# Nanobody design against a Methylobacterium DUF6894 protein

The target was a DUF6894 domain-containing protein from Methylobacterium.

Target sequence: MRLMARYFFDVHDSQVTTLDEYGAECADRAAVADEALRVLCEIAGDWPQRHLHHGLRVTVRDGSGHIVHAASIQLSAQWLDEDRPATTPSTRTSGIAA

Starting nanobody, numbered sequentially along the chain: QVQLQESGGGLVQAGGSLRLSCAASGRTSSIPIMGWFRQAPGKEREFVAAVGWNGDSTYYADSVKGRFTISRDNAKNTVFLQMNSLKPEDTAVYYCAGSRIGNSNFDERYFYYWGKGTQVTVSS

Backbone model:
């Protein structure tokens, strides 16, 4: 019989840390890692502009309070045509690579 | 994906009552803390009330204590705010919000899931 254990997924953004008082039951380390990534994607997807250009990090505590895992996500975005002069023909070499 | 949808806002006379609802939907079936914030014109958004997963822990801002009651129906994945003895100063846009847990001050920065808001207007 496989024993489940409860893990706590604390969220760190640029301003605050939010402690997980509820937790989730996980069967193994792969399940812990999957849940950490799911939490990050859920939060980032709810309000992408709030987290743009800022890091989100999850640290995972076990039942003894020890941090055993961490994951992070970084959102960034930029317009690639903002250095284009309005009145000058586009003959300059761009540093942007695909 | 978690989505929060408020309903039940409107116009009511001072002394009257109104009941707000917030339905949660999406991939996450449980959010440990659900609550309400409000924002009056020209003011910062402020905490109103929050309720834990099983409805056994409730929290209220001092300005609404005794007049507002928060409750939670997990079978319908819905949170309610019963607002009694309404005053003109309760006029605001009311936002449903969700958190894994905040510290004891329920600062809006600890809430990661938000609804679009519903207008409550209390006339004298």
């Amino acid at each position: 019989m496989r024993l489940m254990a409860r893990y706590f997924f604390d969220v760190h953004d640029s301003q605050v840390t939010t402690l997980d008082e509820y937790g989730a039951e996980c069967a193994d380390r792969a399940a812990v890692a999957d849940e950490a990534l799911r939490v990050l994607c859920e939060i980032a997807g709810d309000w992408p502009q709030r987290h743009l250009h800022h890091g989100l990090r999850v640290t995972v505590r076990d039942g003894s309070g020890h941090i055993v895992h961490a994951a992070s996500i970084q959102l960034s975005a930029q317009w690639l045509d903002e250095d284009r002069p309005a009145t000058t023909p586009s003959t300059r070499t761009s540093g942007i690579a695909a | 994906q978690v989505q929060l949808q408020e309903s039940g806002g409107g116009l009511v006379q001072a002394g009257g009552s109104l009941r707000l609802s917030c339905a949660a939907s999406g991939r996450t079936s449980s959010i440990p803390i659900m609550g309400w914030f409000r924002q009056a014109p020209g003011k910062e958004r402020e905490f109103v009330a929050a309720v834990g997963w099983n409805g056994d822990s409730t929290y209220y801002a001092d300005s609404v204590k005794g007049r507002f009651t928060i409750s939670r129906d997990n079978a319908k994945n819905t949170v309610f705010l019963q607002m009694n003895s309404l005053k003109p100063e309760d006029t605001a846009v009311y936002y449903c919000a969700g958190s894994r847990i905040g510290n004891s001050n329920f600062d809006e920065r600890y809430f990661y899931y938000w609804g679009k808001g519903t207008q409550v207007t209390v006339s004298s």

All structures and outcomes below were computed, and none has been tested in the laboratory.

## CDR3 and CDR1 at the target's loops

In round 1, Arg100→Tyr/Tyr110→Asn scored far below the starting nanobody, which remained the working design. Both positions lie in CDR3. Binder Arg100 had only grazed a target patch that includes the acidic Asp20, Glu21 and Glu35, while binder Tyr110 had rested against target Val16, Thr17 and Thr18. The variant could not be placed reliably on the target. Losing a positive charge near the acids or a ring against the loop could each have contributed.

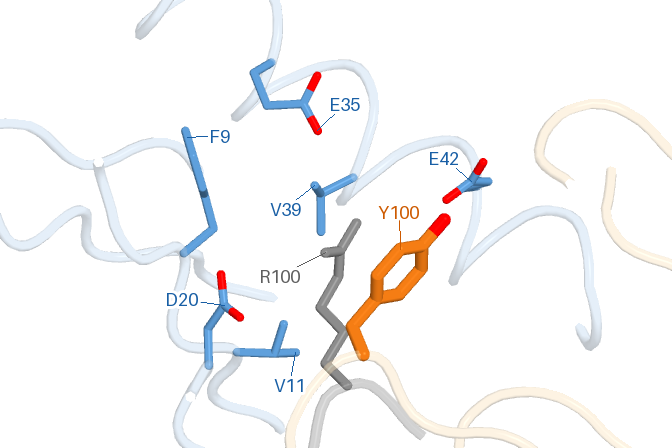
Arg100→Tyr laid onto the earlier pose near target Phe9, Val11, Asp20 and Glu35, with the old side chain gray, the new one orange and target residues blue. Each close-up shows one of several predicted models, with close polar atoms joined by dashes; the discussion ignores those that don't recur across predictions.

Round 2 introduced Thr28→Asn/Pro32→Trp in CDR1, and the pair scored far below the working design. Binder Thr28 had made no consistent contact, whereas binder Pro32 had lain against target Tyr22. No dependable binding mode emerged for the variant. Proline restrains a loop and offers a compact surface to an aromatic ring, and tryptophan may have disturbed both roles, although it was not tested alone.

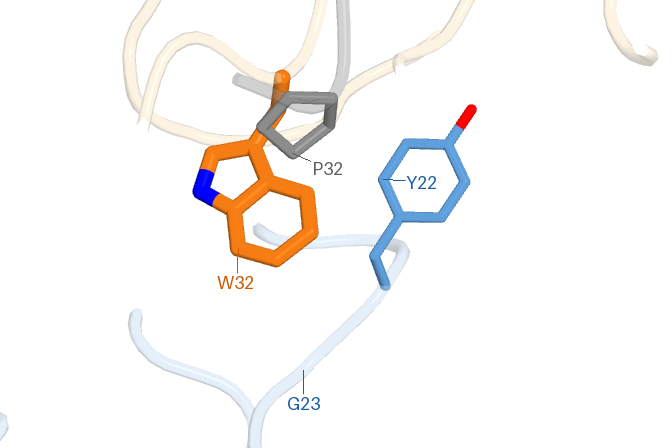
Pro32→Trp beside target Tyr22 and Gly23.

Ser30→Phe, in round 3, scored below the working design. This CDR1 serine had only brushed target Tyr22, and with phenylalanine in its place the position of the nanobody became uncertain. A bulky nonpolar ring may have been hard to accommodate at this edge of the interface.

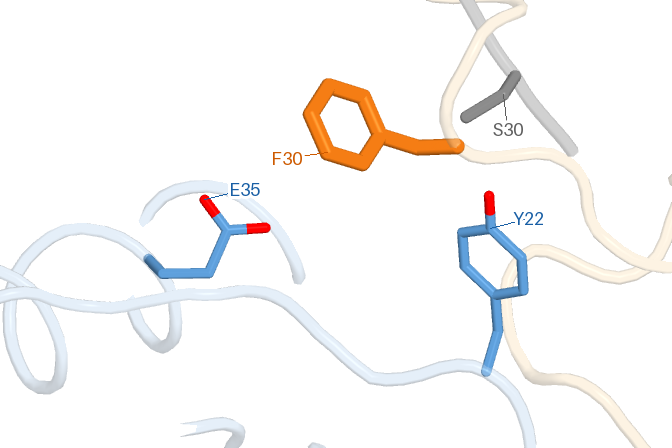
Ser30→Phe laid onto the earlier pose near target Tyr22 and Glu35.

The round 4 variant, Pro32→Val/Phe111→Ala, scored far below the working design. It replaced the binder proline that met target Tyr22 and the CDR3 residue whose backbone hydrogen-bonded to target Arg50, and it yielded no trustworthy model of the complex. Alanine can make the same backbone bond, so any harm at position 111 probably came through loop shape. The change at position 32 could equally have been responsible.

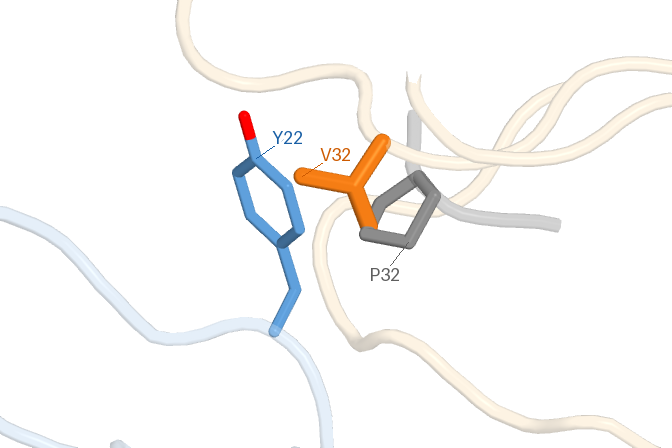
Pro32→Val beside target Tyr22.

## CDR3 along the target's Val16–Glu21 stretch

In round 5, Gly102→Ser/Tyr110→His scored far above the working design and took its place. Binder Gly102 had had no stable partner, and the serine came into light contact with target Glu21. Binder His110 still packed against target Val16 and Thr18, no longer against Thr17, and added a hydrogen bond to Thr18. Elsewhere, binder Ser30 gained a hydrogen bond to target Glu42, and binder Arg100 formed a salt bridge with target Glu35.

Histidine offers both a flat ring and hydrogen-bonding nitrogens, a plausible match for a surface of valine and threonine, while serine may have steadied a loop that glycine left flexible. Since the replacements came together, the gain could not be assigned to either.

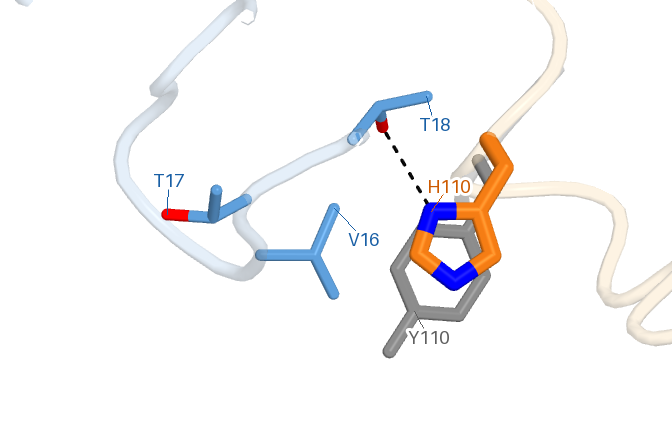
Tyr110→His against target Val16, Thr17 and Thr18.

Round 6 tested Ile101→Asn, which scored above the working design and was carried forward. The CDR3 isoleucine had packed only on target Thr18. Asparagine kept that contact, extended to target Glu21 and hydrogen-bonded to the backbone of target Leu19. Next door, binder Ser102 gained a backbone hydrogen bond to target Glu21, although binder Arg100 lost its salt bridge with target Glu35. The amide probably helped by pairing with exposed target backbone, which an isoleucine side chain cannot do.

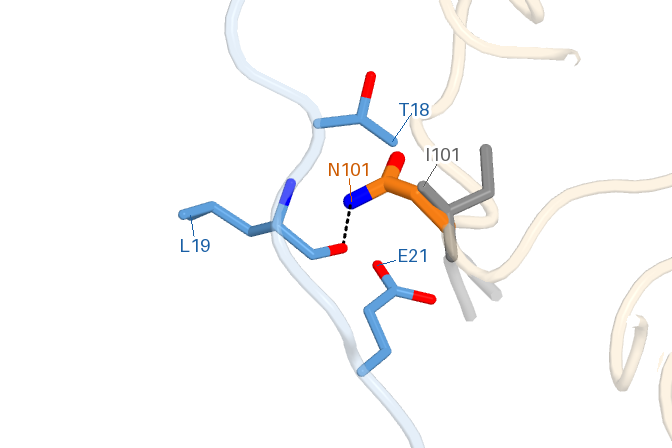
Ile101→Asn with target Thr18, Leu19 and Glu21.

Ser99→Glu scored below the working design in round 7. Old and new residues alike made only marginal contact with target Thr18, and the differences appeared elsewhere. Binder Arg100 lost a backbone-to-backbone hydrogen bond with target Glu21, binder Asn101 stopped packing on that glutamate, and binder Ser30 lost its bond to target Glu42. An added negative charge near an acidic surface may have displaced this part of CDR3.

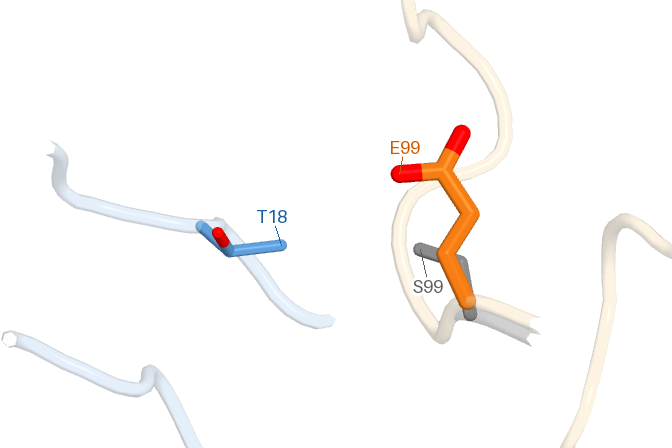
Ser99→Glu near target Thr18.

## The side facing the target's helices

In round 8, His110→Gln/Tyr113→Lys scored far below the working design. Binder Gln110 still packed on target Thr18 but lacked the histidine's hydrogen bond to it and the contact with target Val16. Binder Tyr113, in CDR3, had lain across target Glu42, Ile43 and Asp46 and hydrogen-bonded to Glu42. Lysine engaged only Asp46, through packing and a salt bridge.

The rest of the interface also shifted. Binder Arg100 exchanged a salt bridge with target Asp20 for one with Glu35 and lost its backbone bond to Glu21. Binder Asn101 gained a bond to the backbone of target Phe9, and binder Ser30 let go of target Glu42. The new charge pairs apparently did not make up for the losses, though the two replacements could not be judged separately.

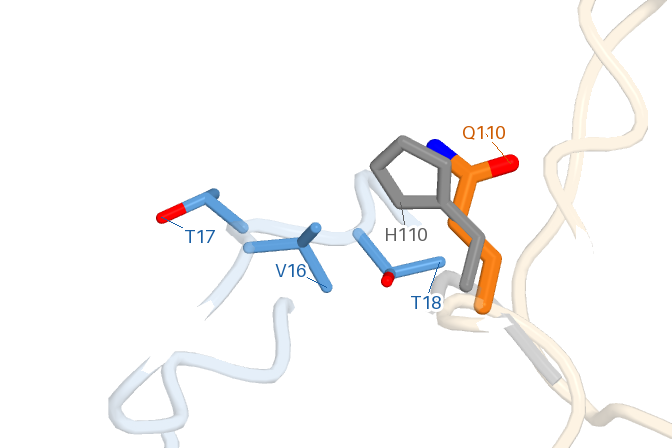
His110→Gln beside target Val16, Thr17 and Thr18.

Round 9 brought Ser30→Asp/Tyr113→Asp, which scored far below the working design. Both original binder residues had hydrogen-bonded to target Glu42, and the variant found no well-defined position on the target. Repulsion was a likely cause, because the new carboxylates would sit near that glutamate, with target Asp46 also close to position 113.

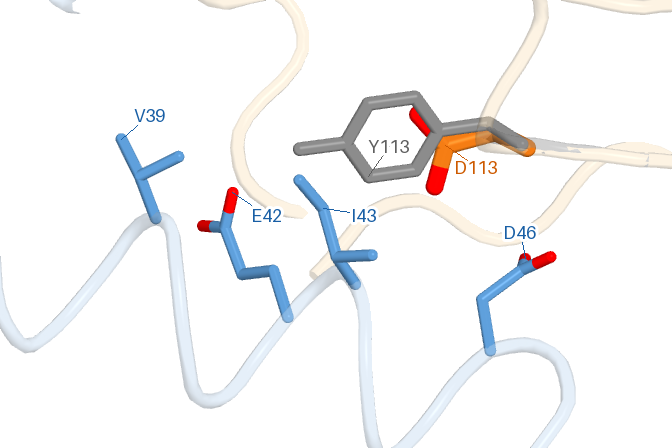
Tyr113→Asp laid onto the earlier pose near target Val39, Glu42, Ile43 and Asp46.

With Ser99→Tyr in round 10, the variant scored about level with the working design and was not adopted. The serine's faint contact with target Thr18 disappeared, and the tyrosine found no regular partner. Binder Ser30 again lost its bond to target Glu42, so that bond appeared dispensable. Tolerance of a large neutral residue suggested that glutamate's charge, more than its size, had mattered in round 7.

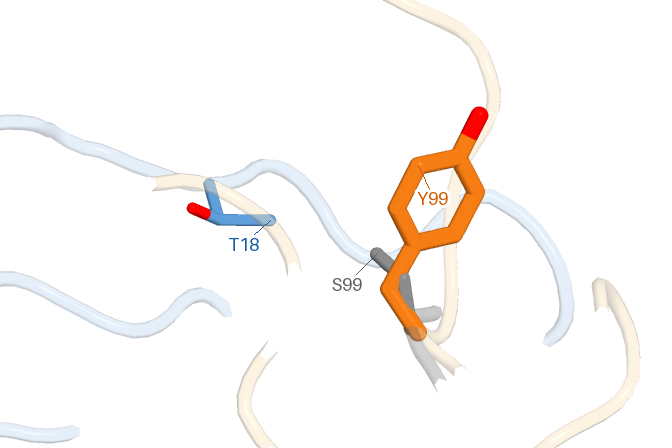
Ser99→Tyr near target Thr18.

Phe111→Trp, tested in round 11, scored above the working design and replaced it. Binder residue 111 made the same backbone hydrogen bond to target Arg50 before and after, and binder Tyr113 ceased to pack on target Asp46. These contacts did not explain the gain. The larger ring may have supported the fold of CDR3 from within the nanobody.

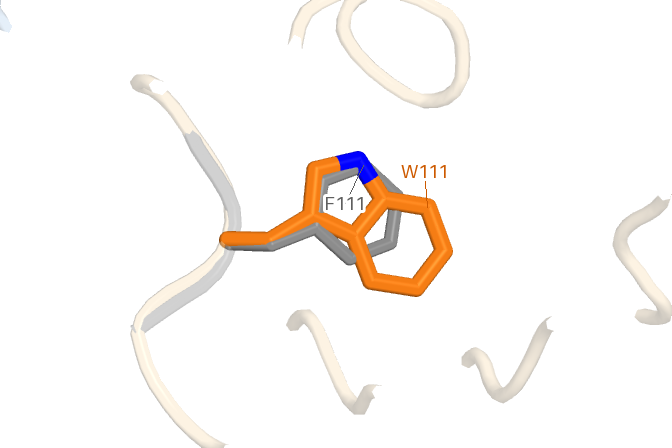
Phe111→Trp, with no target residue close enough to be drawn.

In round 12, Tyr113→Leu scored below the working design. The binder tyrosine had hydrogen-bonded to target Glu42 and packed on Glu42 and Ile43, whereas leucine met only target Asp46. The bond from binder Ser30 to target Glu42 was also lost. Leucine thus seemed to leave this part of the helix less well covered, with nothing gained elsewhere.

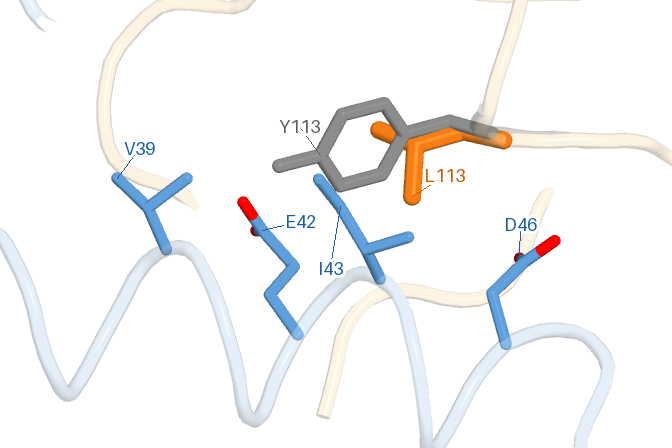
Tyr113→Leu beside target Val39, Glu42, Ile43 and Asp46.

## CDR3 between the target's loop and helices

The round 13 pair, Arg100→Tyr/His110→Ser, scored far below the working design. Binder Arg100 had packed and formed a salt bridge with target Asp20, while its backbone bonded to that of Glu21. Binder His110 had covered target Val16 and Thr18 and hydrogen-bonded to the latter. The variant's placement was unreliable. As in round 1, a positive charge and a ring had been removed together, and either loss might have been enough.

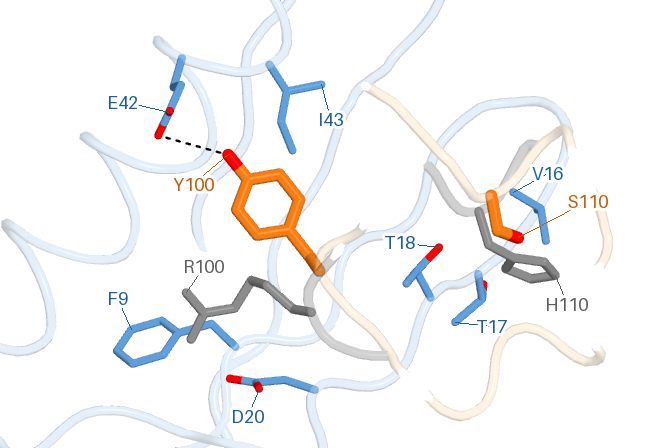
Arg100→Tyr/His110→Ser among target Val16, Thr18, Asp20, Glu42 and Ile43.

Round 14 tried Tyr113→Ile, which scored roughly the same as the working design and was not retained. Like leucine, the binder isoleucine gave up the contacts with target Glu42 and Ile43 and packed on Asp46. This time, however, binder Ser30 kept its bond and binder Arg27 gained packing on target Glu42. CDR1 may have compensated, although the contacts did not reveal why the two isomers differed. The tyrosine's hydrogen bond was evidently not essential to the predicted binding.

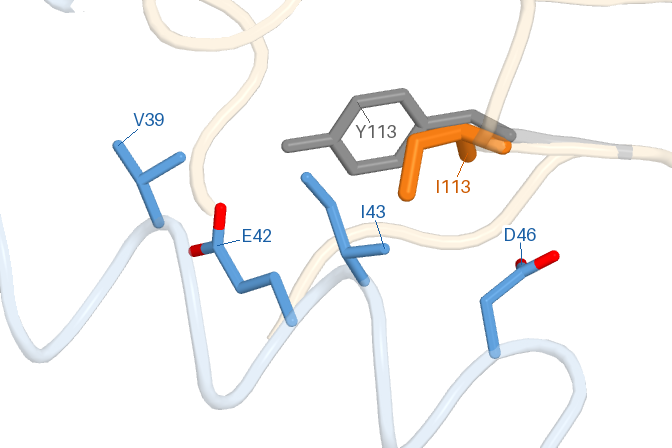
Tyr113→Ile beside target Val39, Glu42, Ile43 and Asp46.

Arg109→Val/Tyr112→Val scored far below the working design in round 15. Binder Arg109 had lain along target Gln15 and Val16, with a backbone hydrogen bond to Arg50. Binder Tyr112 had nestled among target Val11, Asp13, Thr18, Ile43, Arg50 and His51, hydrogen-bonding to Asp13 and Thr18. No credible complex was obtained with the valines. Valine has neither the reach nor the hydroxyl to serve the tyrosine's pocket, which made that loss a likely cause, but the arginine's share remained unknown.

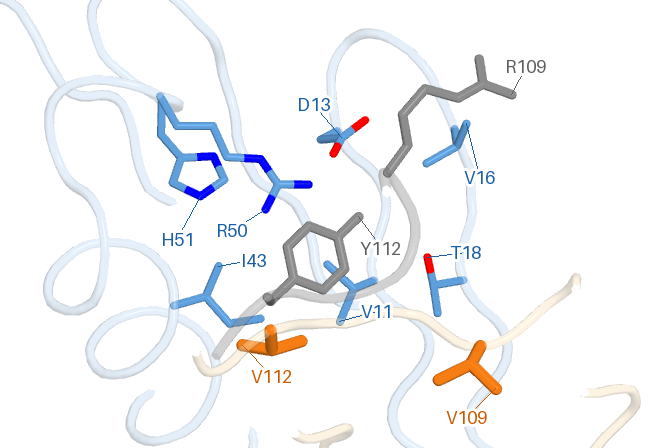
Arg109→Val/Tyr112→Val laid onto the earlier pose near target Val11, Asp13, Val16, Thr18, Ile43, Arg50 and His51.

In round 16, Asn101→Trp/Ser102→Arg scored below the working design. Binder Trp101 spread across target Val11, Thr18, Leu19, Asp20, Val39 and Ile43, and bonded to the backbone of Phe9 where the asparagine had bonded to Leu19. Binder Arg102 traded the serine's backbone and side-chain hydrogen bonds to target Glu21 for packing and a salt bridge.

Meanwhile, binder Arg100 lost its backbone bond to target Glu21, binder Trp53 in CDR2 left target Tyr22, and binder Tyr113 left target Ile43. One or both of the larger side chains may have pushed the loop out of register, at a cost that the new contacts did not repay.

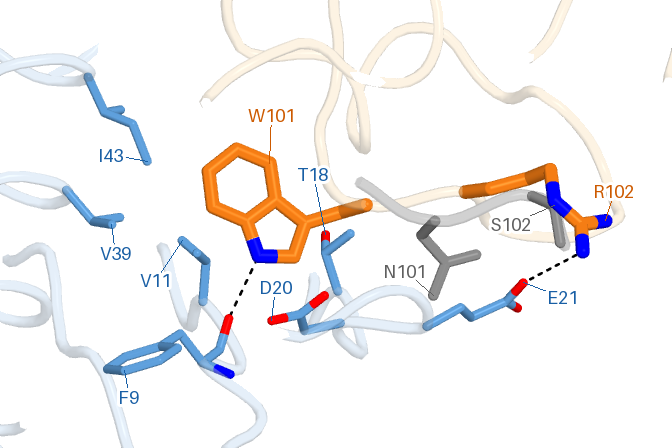
Asn101→Trp/Ser102→Arg among target Phe9, Val11, Thr18, Asp20, Glu21, Val39 and Ile43.

## CDR3 and CDR1 at the acidic surface

Arg100→Val, alone in round 17, scored far below the working design. The binder valine packed on target Val11, Val39 and Ile43, without the arginine's salt bridge to Asp20 or its backbone bond to Glu21. Binder Asn101 stopped packing on target Thr18, packed on Asp20, and bonded to the backbones of Phe9 and Thr18. In CDR1, Arg27 lost a salt bridge with target Glu35, and Pro32 parted from target Tyr22. Nonpolar packing thus appeared a poor substitute for a long, positive side chain, in line with the two variants that had carried tyrosine here.

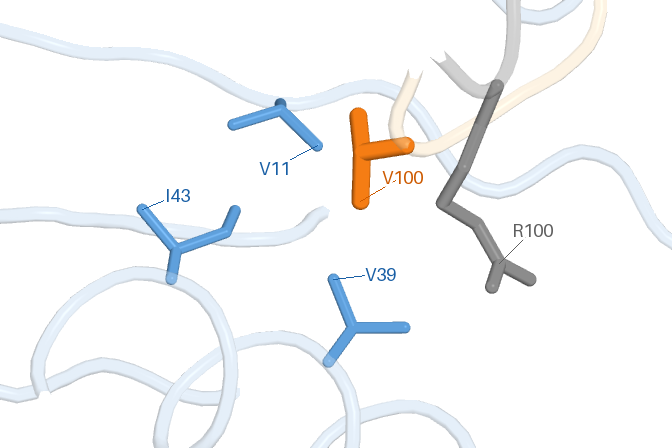
Arg100→Val near target Val11, Val39 and Ile43, with the old binder laid onto the new pose.

In round 18, Arg27→Gln scored far below the working design. This CDR1 arginine had formed salt bridges with target Glu35 and Glu42 while packing against the like-charged target Arg38. Glutamine removed that charge conflict and hydrogen-bonded to Arg38, but the salt bridges were gone. Binder Gln1 gained a bond to the backbone of target Glu42, while binder Ser30 and Tyr112 lost their bonds to target Glu42 and Thr18, respectively. Attraction to the glutamates had probably outweighed repulsion from the neighboring arginine.

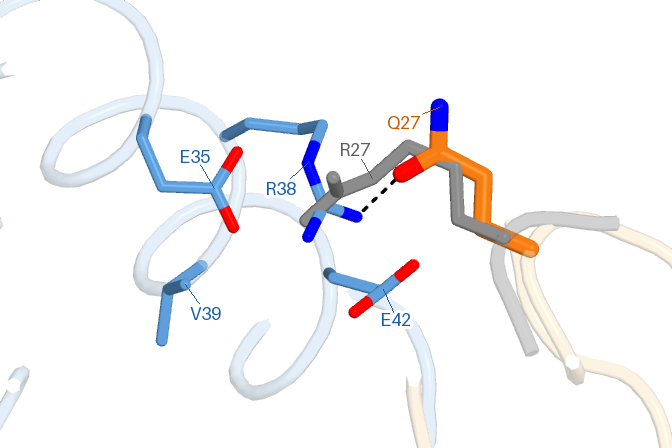
Arg27→Gln beside target Glu35, Arg38, Val39 and Glu42.

## The complete interface

The best design was the round 11 variant, carrying Ile101→Asn/Gly102→Ser/Tyr110→His/Phe111→Trp. It scored far above the starting nanobody, and its interface was predicted with confidence.

Final sequence: QVQLQESGGGLVQAGGSLRLSCAASGRTSSIPIMGWFRQAPGKEREFVAAVGWNGDSTYYADSVKGRFTISRDNAKNTVFLQMNSLKPEDTAVYYCAGSRNSNSNFDERHWYYWGKGTQVTVSS

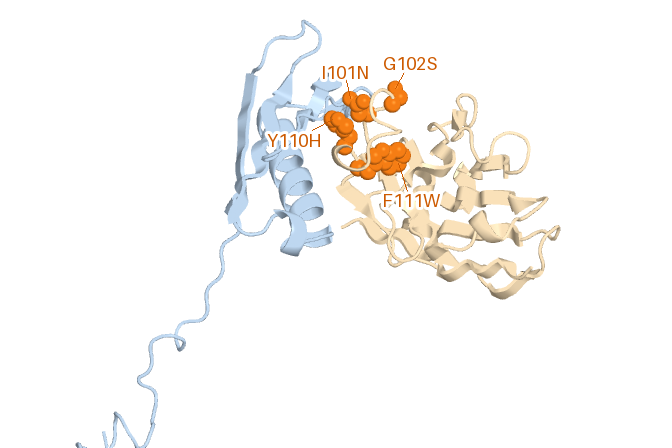
The whole final complex, with the target pale blue, the binder pale orange and the side chains that differ from the start as orange spheres.

The predictions favored a binder that met the target's acidic surface with arginines, at position 27 against target Glu35 and Glu42 and at position 100 against target Asp20. Along target Leu19 to Glu21, they favored compact hydrogen-bonding residues: binder Asn101, Ser102 and the unchanged Asn103.

Rings carried much of the remaining modelled interface. Binder Tyr112 occupied the pocket between the target's loop and helices, and His110 covered target Val16 and Thr18, although neither was varied alone. Binder Pro32 and Trp53 met target Tyr22, and framework Trp114 met target Asp46 and Trp47. Tryptophan was preferred to phenylalanine at binder position 111, which joined Arg109 in bonding to target Arg50 through the backbone. Position 113 accepted tyrosine or isoleucine more readily than leucine, and position 99 accepted serine or tyrosine.

The predictions argued against neutralizing binder Arg27 or Arg100, adding acids near the target's carboxylates, and placing phenylalanine at position 30. On the evidence of paired replacements only, they also discouraged replacing Pro32, shrinking the rings at positions 110 to 112, and enlarging residues 101 and 102. New salt bridges or nonpolar contacts did not pay off in variants that lost the backbone pairing between CDR3 and target Glu21.